The target was the chloroplastic 2-C-methyl-D-erythritol 4-phosphate cytidylyltransferase from Pentapetalae.

Target sequence: MSILCSFYTFTQMLEVKEIVVVCDPSYKDVFEDVKGNSQVQLKFALPGKERQDSVYNGLQAVDSNSELVCVHDSARPLVLQGDVQKVLKDGLLNGAAVLGVPVKATIKEANTESFVVRTLDRKTLWEMQTPQVIKPNLLREGFELVNREGLEVTDDVSIVEHLKHPVYITEGSYTNIKVTTPDDLLLAERILNINSGESS

Starting minibinder sequence: MKKILKGKKIVVILILDPEEYPDKFISKRIIKEFAKILKRVGSIQPKNEIDEIKRQLILFKAFRKFFKIDEKNYEKKKKKK

A model of the two together, with the target as the first chain:
Amino acid sequence: MSILCSFYTFTQMLEVKEIVVVCDPSYKDVFEDVKGNSQVQLKFALPGKERQDSVYNGLQAVDSNSELVCVHDSARPLVLQGDVQKVLKDGLLNGAAVLGVPVKATIKEANTESFVVRTLDRKTLWEMQTPQVIKPNLLREGFELVNREGLEVTDDVSIVEHLKHPVYITEGSYTNIKVTTPDDLLLAERILNINSGESS
Amino acid sequence: MKKILKGKKIVVILILDPEEYPDKFISKRIIKEFAKILKRVGSIQPKNEIDEIKRQLILFKAFRKFFKIDEKNYEKKKKKK
């Protein structure tokens, strides 16, 4: 159900012309129902073995005349349209951009014996989110390299980092949390209550 | 809409990883009921960010109610294995 919230947000944005949902085919009719009267073109792709394979499969369904690809985790249902607009702009201008927030927690580097090596400087550390926005030809070139050389992939923009292409960080919102557990659902509802002006 | 984005062909790739979230055991019937609520919330752009957040809140209250029902079914399946 959180997956439908993310989809719904994109169907409401005029900037979005096409949505490729990477999912088990048994969910297709649910997404068609949620699409409703939206003018967005809806397509589907099969999940891969790993995240990067799912992104690759989705990319194969993207129209060849597309100018920008926005990869989003369905498990981030609270993303704000304003933040999506910012990262889309930055991706268009820079070729690749990602939503992120400055790290708040103290981060330690540890050794294999569980001792602290050093405290990292939080001023230069960012927590990555989605959307991650990449020009399609750049993403295709990155996949060619990664697949040919068996390179490690983490997030979606890491693919173009292998090309040594710069990736811009668009500052997002701390409310753009990943919702994967029942506790995450409680946190998400509380965030929405506070930000809507409701007391709970 | 930002002017720089006007006329650009923008495509979203939406990734569903069923191993990352608890609704993989949610029945298709309950998912379809949730989809009806989504359609009622609106098919037009929110007026502003507060309206957007209020719409999200309506969806999450409905989602939490339905998730609580399927969470019980999920725990039953785990015990059966």

All structures and outcomes described here were computed, not measured by experiment.

## Trial 1: positions 42 and 63

G to P at position 42 and F to M at position 63 gave a better predicted binder than the starting design. In a binder loop, P42 kept a backbone hydrogen bond to target Y8 and added one to Q12. In the second helix, M63 retained target M1 and L185 and also reached C5. A stiffer loop or a more pliable hydrophobic side chain could each have helped, and both replacements were carried forward.

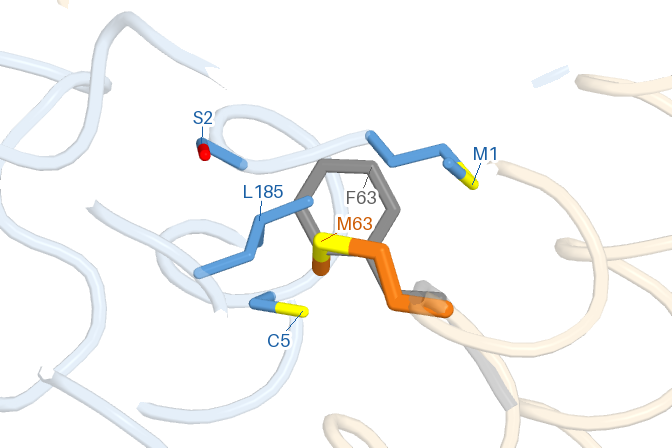
F to M at position 63 near target M1, C5 and L185, with the old side chain gray, the new one orange and target residues blue. The close-ups each come from a single predicted structure, whose polar contacts are dashed; the text counts only contacts that most of the models share.

## Trial 2: position 57

The binder bearing L to K at position 57 was predicted to engage the target less tightly than the best design so far. This second-helix leucine had rested against target L192 and N193. Lysine instead made a hydrogen bond to N193 and a salt bridge to target E198. Polar pairs must compete with water, and these probably did not repay the lost hydrophobic contact. Leucine stayed.

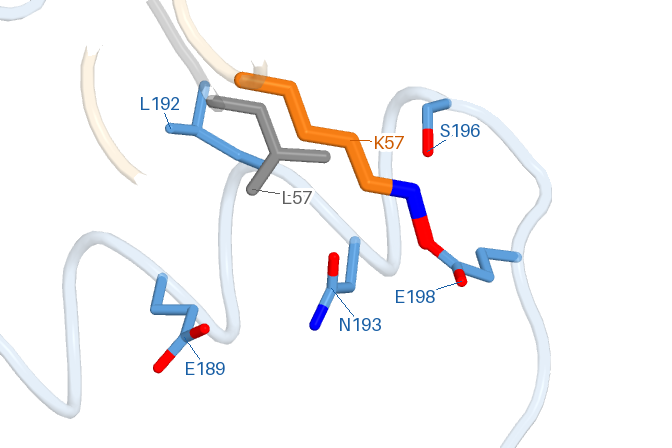
L to K at position 57, with target L192, N193 and E198.

## Trial 3: position 1

The mutant with M to R at position 1 was expected to bind about as well as the best design so far. Methionine had touched target L14 and E15, whereas arginine found no lasting partner. The binder's first side chain apparently contributed little, and the replacement was not kept.

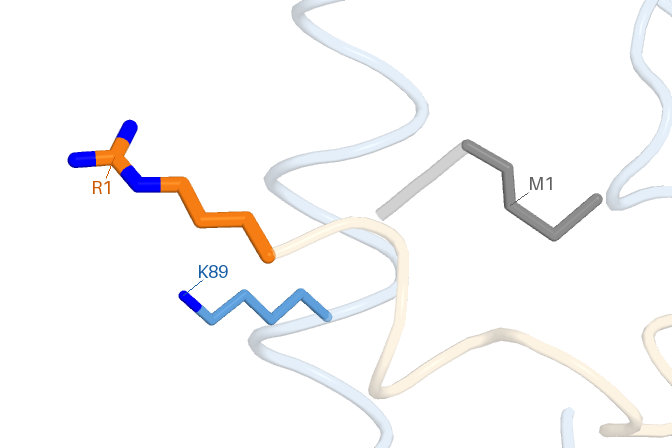
M to R at position 1 near target K89, with the old binder superimposed on the new pose.

## Trial 4: positions 11, 56 and 60

With V to Y at position 11, Q to Y at position 56 and F to M at position 60, predicted binding went down. On the binder's strand, Y11 additionally reached target D63 and S66. In the second helix, Y56 gained a hydrogen bond to target T9, while M60 lacked phenylalanine's contact with target L185. That loss or the bulk of the tyrosines may have outweighed the gains. None was retained.

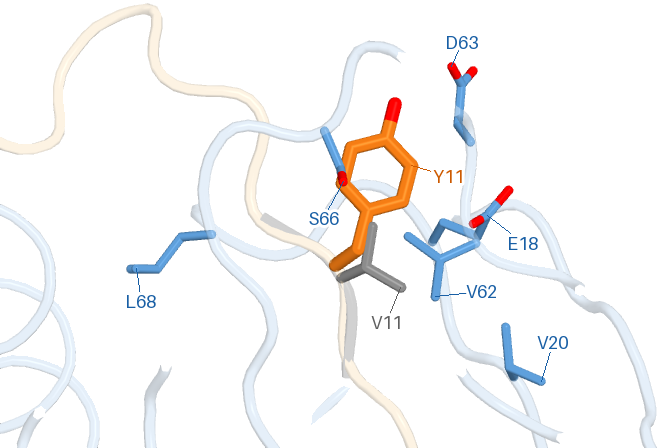
V to Y at position 11, with target E18, V62, D63 and S66.

## Trial 5: positions 9 and 53

K to E at position 9 and I to L at position 53 gave a poorer predicted binder than the best design so far. Binder E9 preserved the backbone bonds to target E67 and L68, but placed one acidic residue beside another. Binder L53 kept target N195 and S196 but lost L192. Either charge repulsion or looser packing could have been responsible, and the pair was discarded.

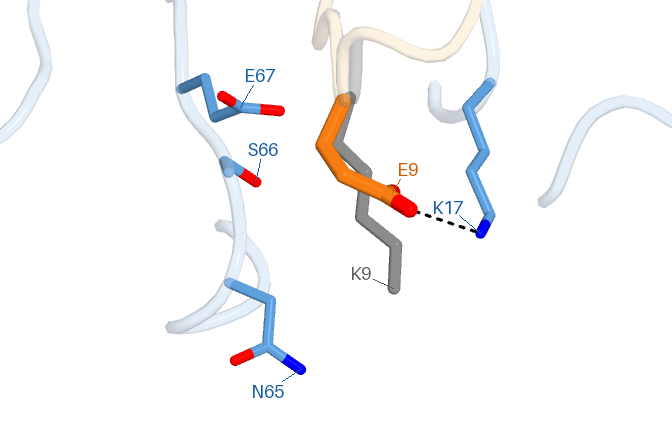
K to E at position 9, with target N65, S66 and E67.

## Trial 6: positions 43 and 67

The binder bearing S to T at position 43 and F to L at position 67 was modelled to engage the target about as tightly as the best design so far. Threonine, like serine, only grazed target Q12. Leucine gave up target P182 but still covered M1 and L185, which perhaps sufficed there. Neither was adopted.

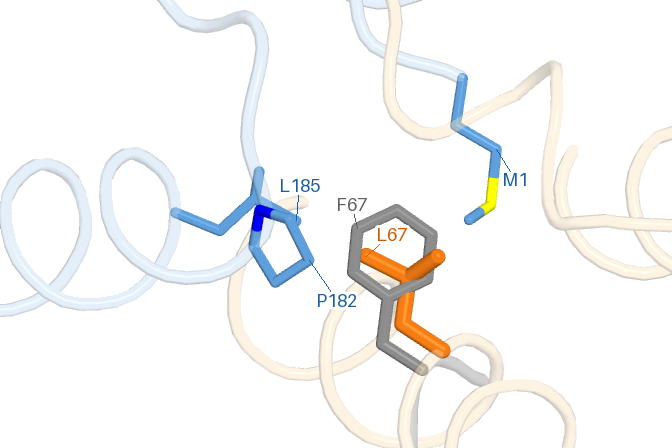
F to L at position 67, with target M1, P182 and L185.

## Trial 7: position 45

The mutant with Q to P at position 45 was expected to bind more avidly than the best design so far. Glutamine had merely skimmed target Q12, L14, Q81 and Q85. Proline settled against target L14, and binder R55 gained a hydrogen bond to target Y8. The compact nonpolar ring plausibly suited the leucine while restraining the loop between the binder's helices. P45 was carried forward.

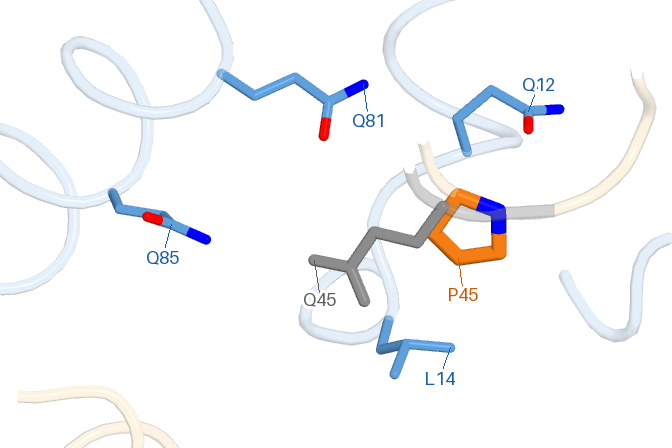
Q to P at position 45, with target Q12, L14, Q81 and Q85.

## Trial 8: positions 42 and 59

With P to E at position 42 and L to Y at position 59, predicted binding fell sharply. Binder E42 lost the backbone hydrogen bond to target Y8. Binder Y59 stayed against target C5 and Y8 and added a hydrogen bond to the C5 backbone, but binder F34 lost its hold on C5. A loosened loop and crowding by the larger ring were both possible causes. The pair was rejected.

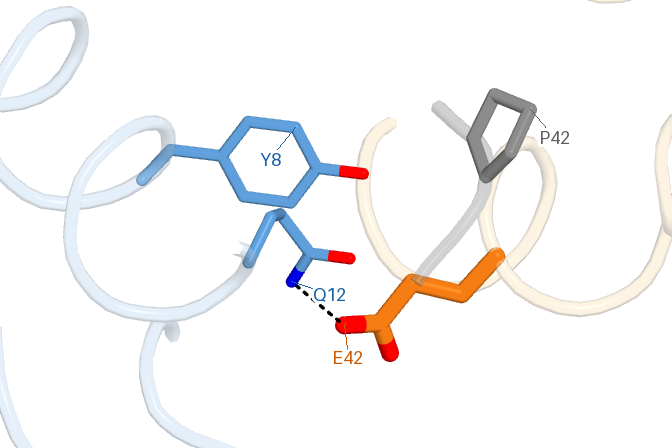
P to E at position 42, with target Y8 and Q12.

## Trial 9: positions 13, 23 and 56

I to V at position 13, D to P at position 23 and Q to W at position 56 gave a poorer predicted binder than the best design so far. Binder V13 kept its strand pairing but no longer reached target L59, V62 or V69, probably underfilling a hydrophobic pocket. Tryptophan gained target C5 but forfeited the hydrogen bond to the V79 backbone. Binder position 23 remained peripheral. All three were dropped.

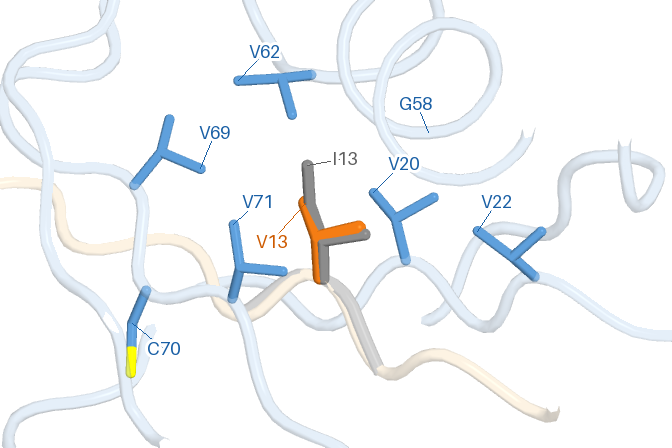
I to V at position 13, with target G58, V62 and V69.

## Trial 10: positions 8, 10 and 52

The binder bearing K to H at position 8, I to E at position 10 and E to S at position 52 was predicted to engage the target far less tightly than the best design so far. Histidine exchanged a salt bridge with target E67 for a hydrogen bond. Glutamate set a charge against nonpolar target L68 and L88, presumably at a cost in desolvation. The short serine lost the packing against target L80 and the hydrogen bond to the Q81 backbone. Each may have contributed, and none was kept.

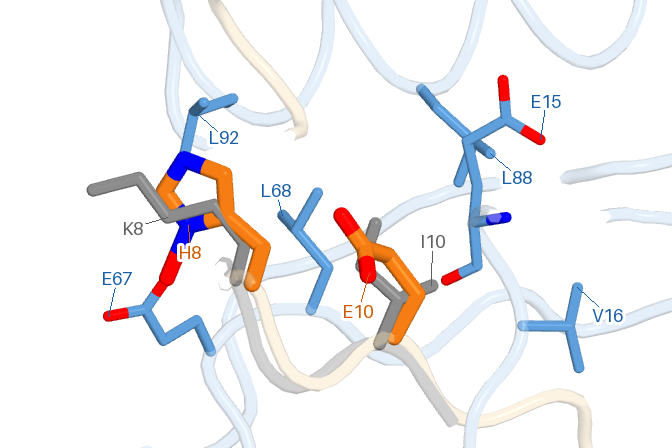
I to E at position 10 and K to H at position 8, with target E67, L68, L88 and L92.

## Trial 11: position 11

The mutant with V to L at position 11 was expected to bind less avidly than the best design so far. Valine had lain against target E18 and V62 and paired its backbone with L68 and C70. Leucine lost those bonds and made only glancing contact, while binder I13 also lost target V62. Leucine's particular shape seemed to disturb the strand pairing, and valine remained.

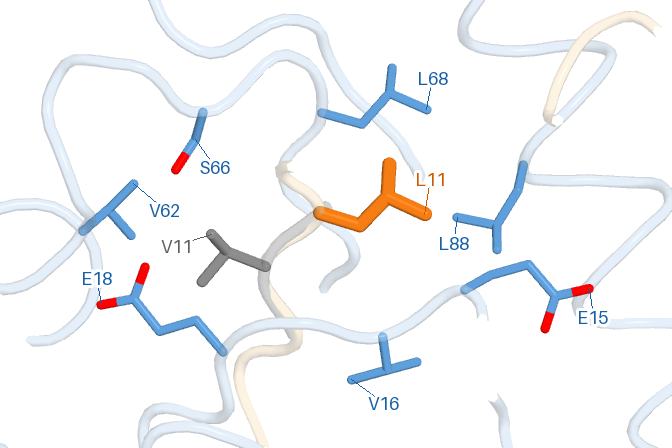
V to L at position 11, with target E18, V62 and L68.

## Trial 12: positions 11, 56 and 60

With V to N at position 11, Q to L at position 56 and F to I at position 60, predicted binding stayed about level. Asparagine preserved the strand pairing and added hydrogen bonds to target E18 and S66. Leucine lost the bond to target V79 but touched L78, and isoleucine kept much of phenylalanine's hydrophobic patch, though not target P77 or V179. Gains and losses may have cancelled, and the set was not adopted.

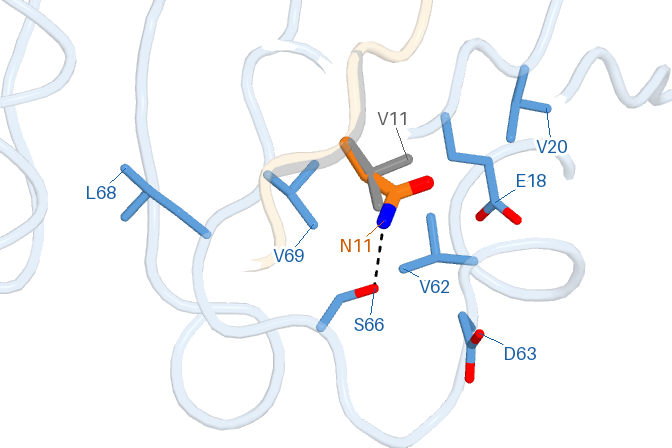
V to N at position 11, with target E18, V62 and S66.

## Trial 13: positions 57 and 60

L to F at position 57 and F to Y at position 60 gave a far poorer predicted binder than the best design so far. Both side chains left target L192 for E189, and Y60 also abandoned target P77, L78, V179 and A188. Its hydroxyl, now bonded to E189, may have been ill suited to that nonpolar patch, although the bulk of binder F57 could also have displaced the helix. Both were rejected.

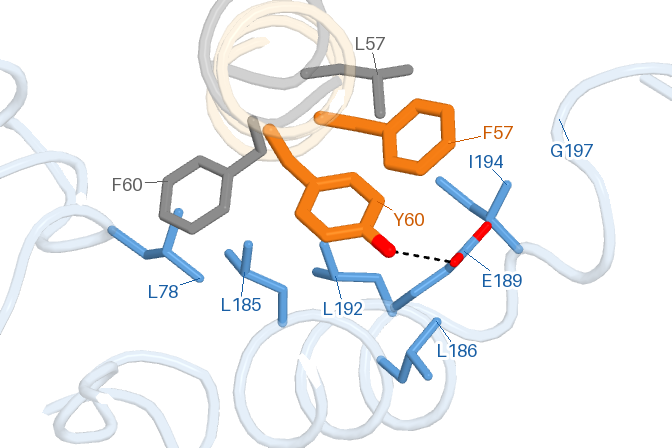
F to Y at position 60 and L to F at position 57, with target L78, L185, E189 and L192.

## Trial 14: positions 11 and 22

The binder bearing V to R at position 11 and P to I at position 22 was modelled to engage the target about as tightly as the best design so far. Arginine kept the strand pairing and formed a salt bridge with target E18, while isoleucine spread over target T180, T181, P182 and L185. Binder I10, however, lost a backbone bond to target E18 and its contact with L68, possibly offsetting these gains. Neither replacement was retained.

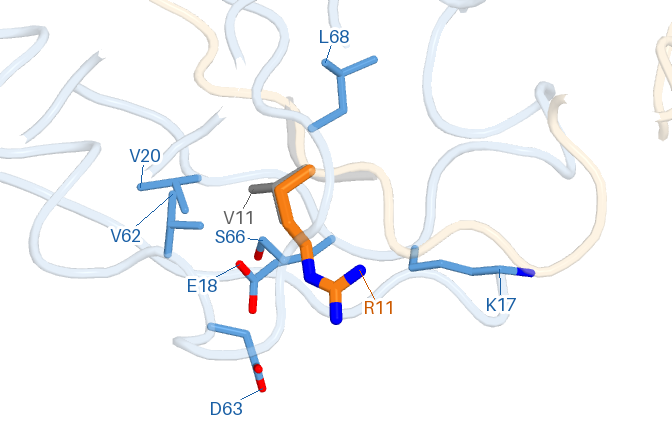
V to R at position 11, with target E18, V62 and L68.

## Trial 15: position 9

The mutant with K to N at position 9 was expected to bind much as the best design so far did. Asparagine added a hydrogen bond to the backbone of target N65 and maintained the pairing with E67 and L68. Lysine's positive charge thus appeared dispensable, but the design was left unchanged.

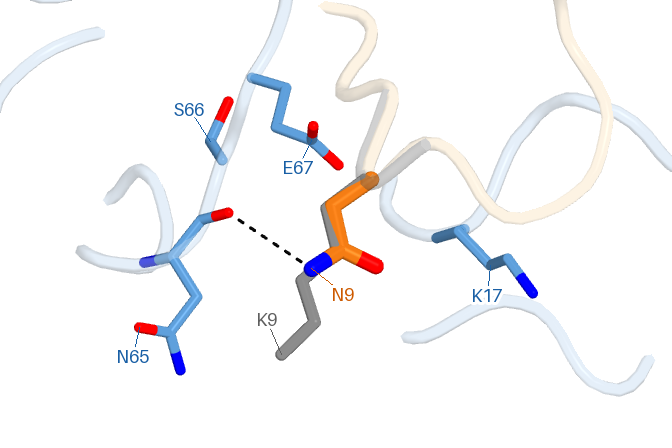
K to N at position 9, with target N65, S66 and E67.

## Trial 16: positions 9, 20 and 46

With K to L at position 9, E to L at position 20 and P to I at position 46, predicted binding dropped steeply. Binder L9 touched more of the target, including K17 and D63, but lost its backbone bond to L68. Binder L20 met target T180, and binder I46 drew back from target Q81. Nonpolar side chains on these polar surfaces probably compensated poorly for the lost pairing and proline's rigidity. The set was discarded.

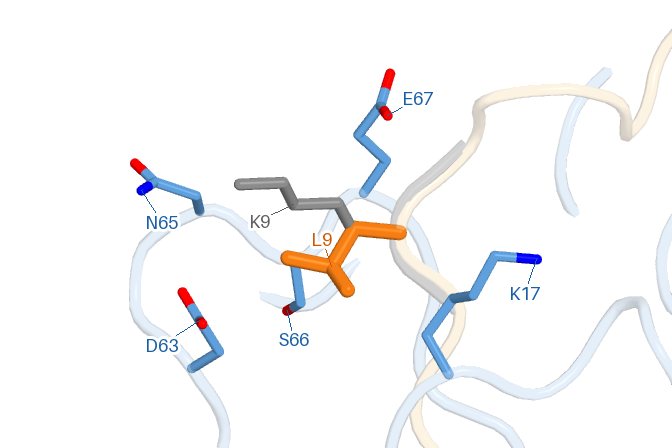
K to L at position 9, with target K17, D63, N65 and S66.

## Trial 17: positions 13 and 44

I to W at position 13 and I to G at position 44 gave a poorer predicted binder than the best design so far. Tryptophan kept isoleucine's partners and added target V20, V55, V71 and L139, while glycine made a backbone hydrogen bond to target Q12. These gains did not explain the decline, though binder L14 lost contact with target S74, perhaps because the neighboring indole overfilled its pocket. This pair was not carried forward.

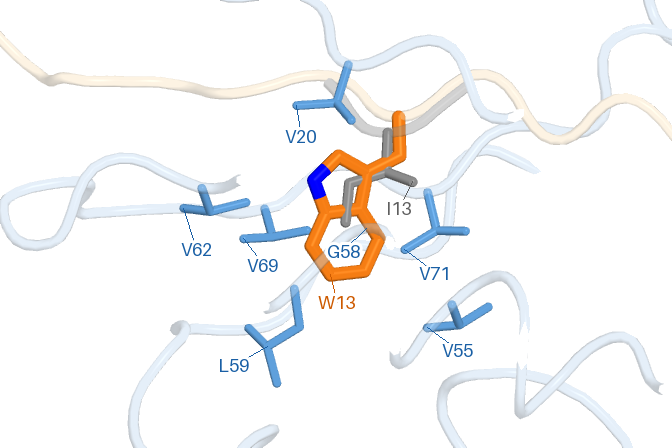
I to W at position 13, with target V55, L59, V62 and V69.

## Trial 18: positions 21, 38 and 44

The binder bearing Y to E at position 21, L to V at position 38 and I to G at position 44 was predicted to engage the target more tightly than the best design so far. Tyrosine had only brushed target V179 and T180, and glutamate had no stable partner. In the first helix, V38 held target Y8 and V34 but lost L4. Binder G44 took over from S43 in bonding to target Q12. The contacts did not clearly account for the improvement. All three replacements were kept.

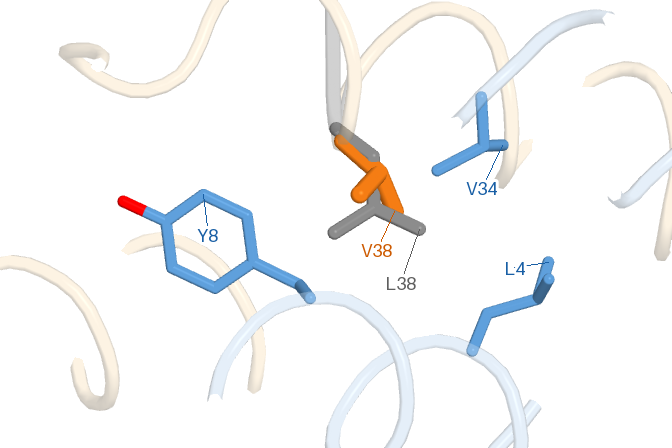
L to V at position 38, with target L4, Y8 and V34.

## The final design

The best design overall combined the replacements of trials 1, 7 and 18, and was predicted to bind far better than the starting design, with a confidently modelled interface.

Final sequence: MKKILKGKKIVVILILDPEEEPDKFISKRIIKEFAKIVKRVPSGPPKNEIDEIKRQLILFKAMRKFFKIDEKNYEKKKKKK

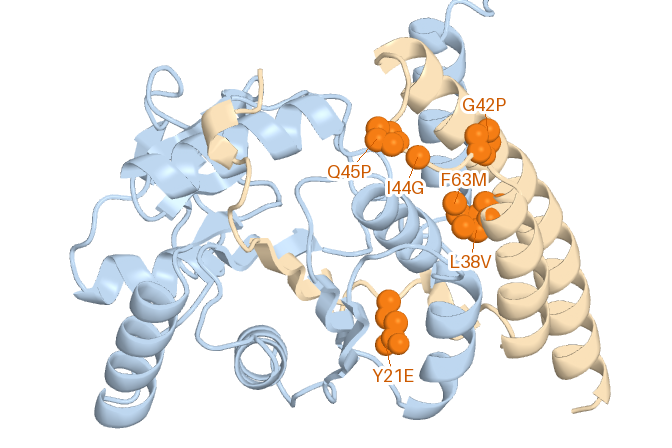
The whole final complex, with the target pale blue, the binder pale orange and side chains that differ from the start as orange spheres.

## What the predictions favored

The predictions favored a binder whose residues 9 to 15 paired backbones with the target on both sides, along K17 to V22 and E67 to S74. Hydrophobic I10 and medium-sized I13 suited this strand, as designs containing E10, V13 or W13 fared worse, though always alongside other replacements. Binder position 9 accepted lysine or asparagine. Position 11 favored valine over leucine, while asparagine and arginine were tolerated in combinations.

In the binder's second helix, the favored designs placed nonpolar I53, L57 and F60 around target L192, put M63 against target M1 and L185, and used polar E52 and Q56 to bond to the target backbone. Lysine at 57, or F57 together with Y60, was best avoided. Between the helices, proline at 45 was the only replacement to improve predicted binding alone, while P42 and G44 belonged to favorable combinations. Throughout, the predictions gave little reason to trade strand pairing or well-fitted hydrophobic packing for additional contacts.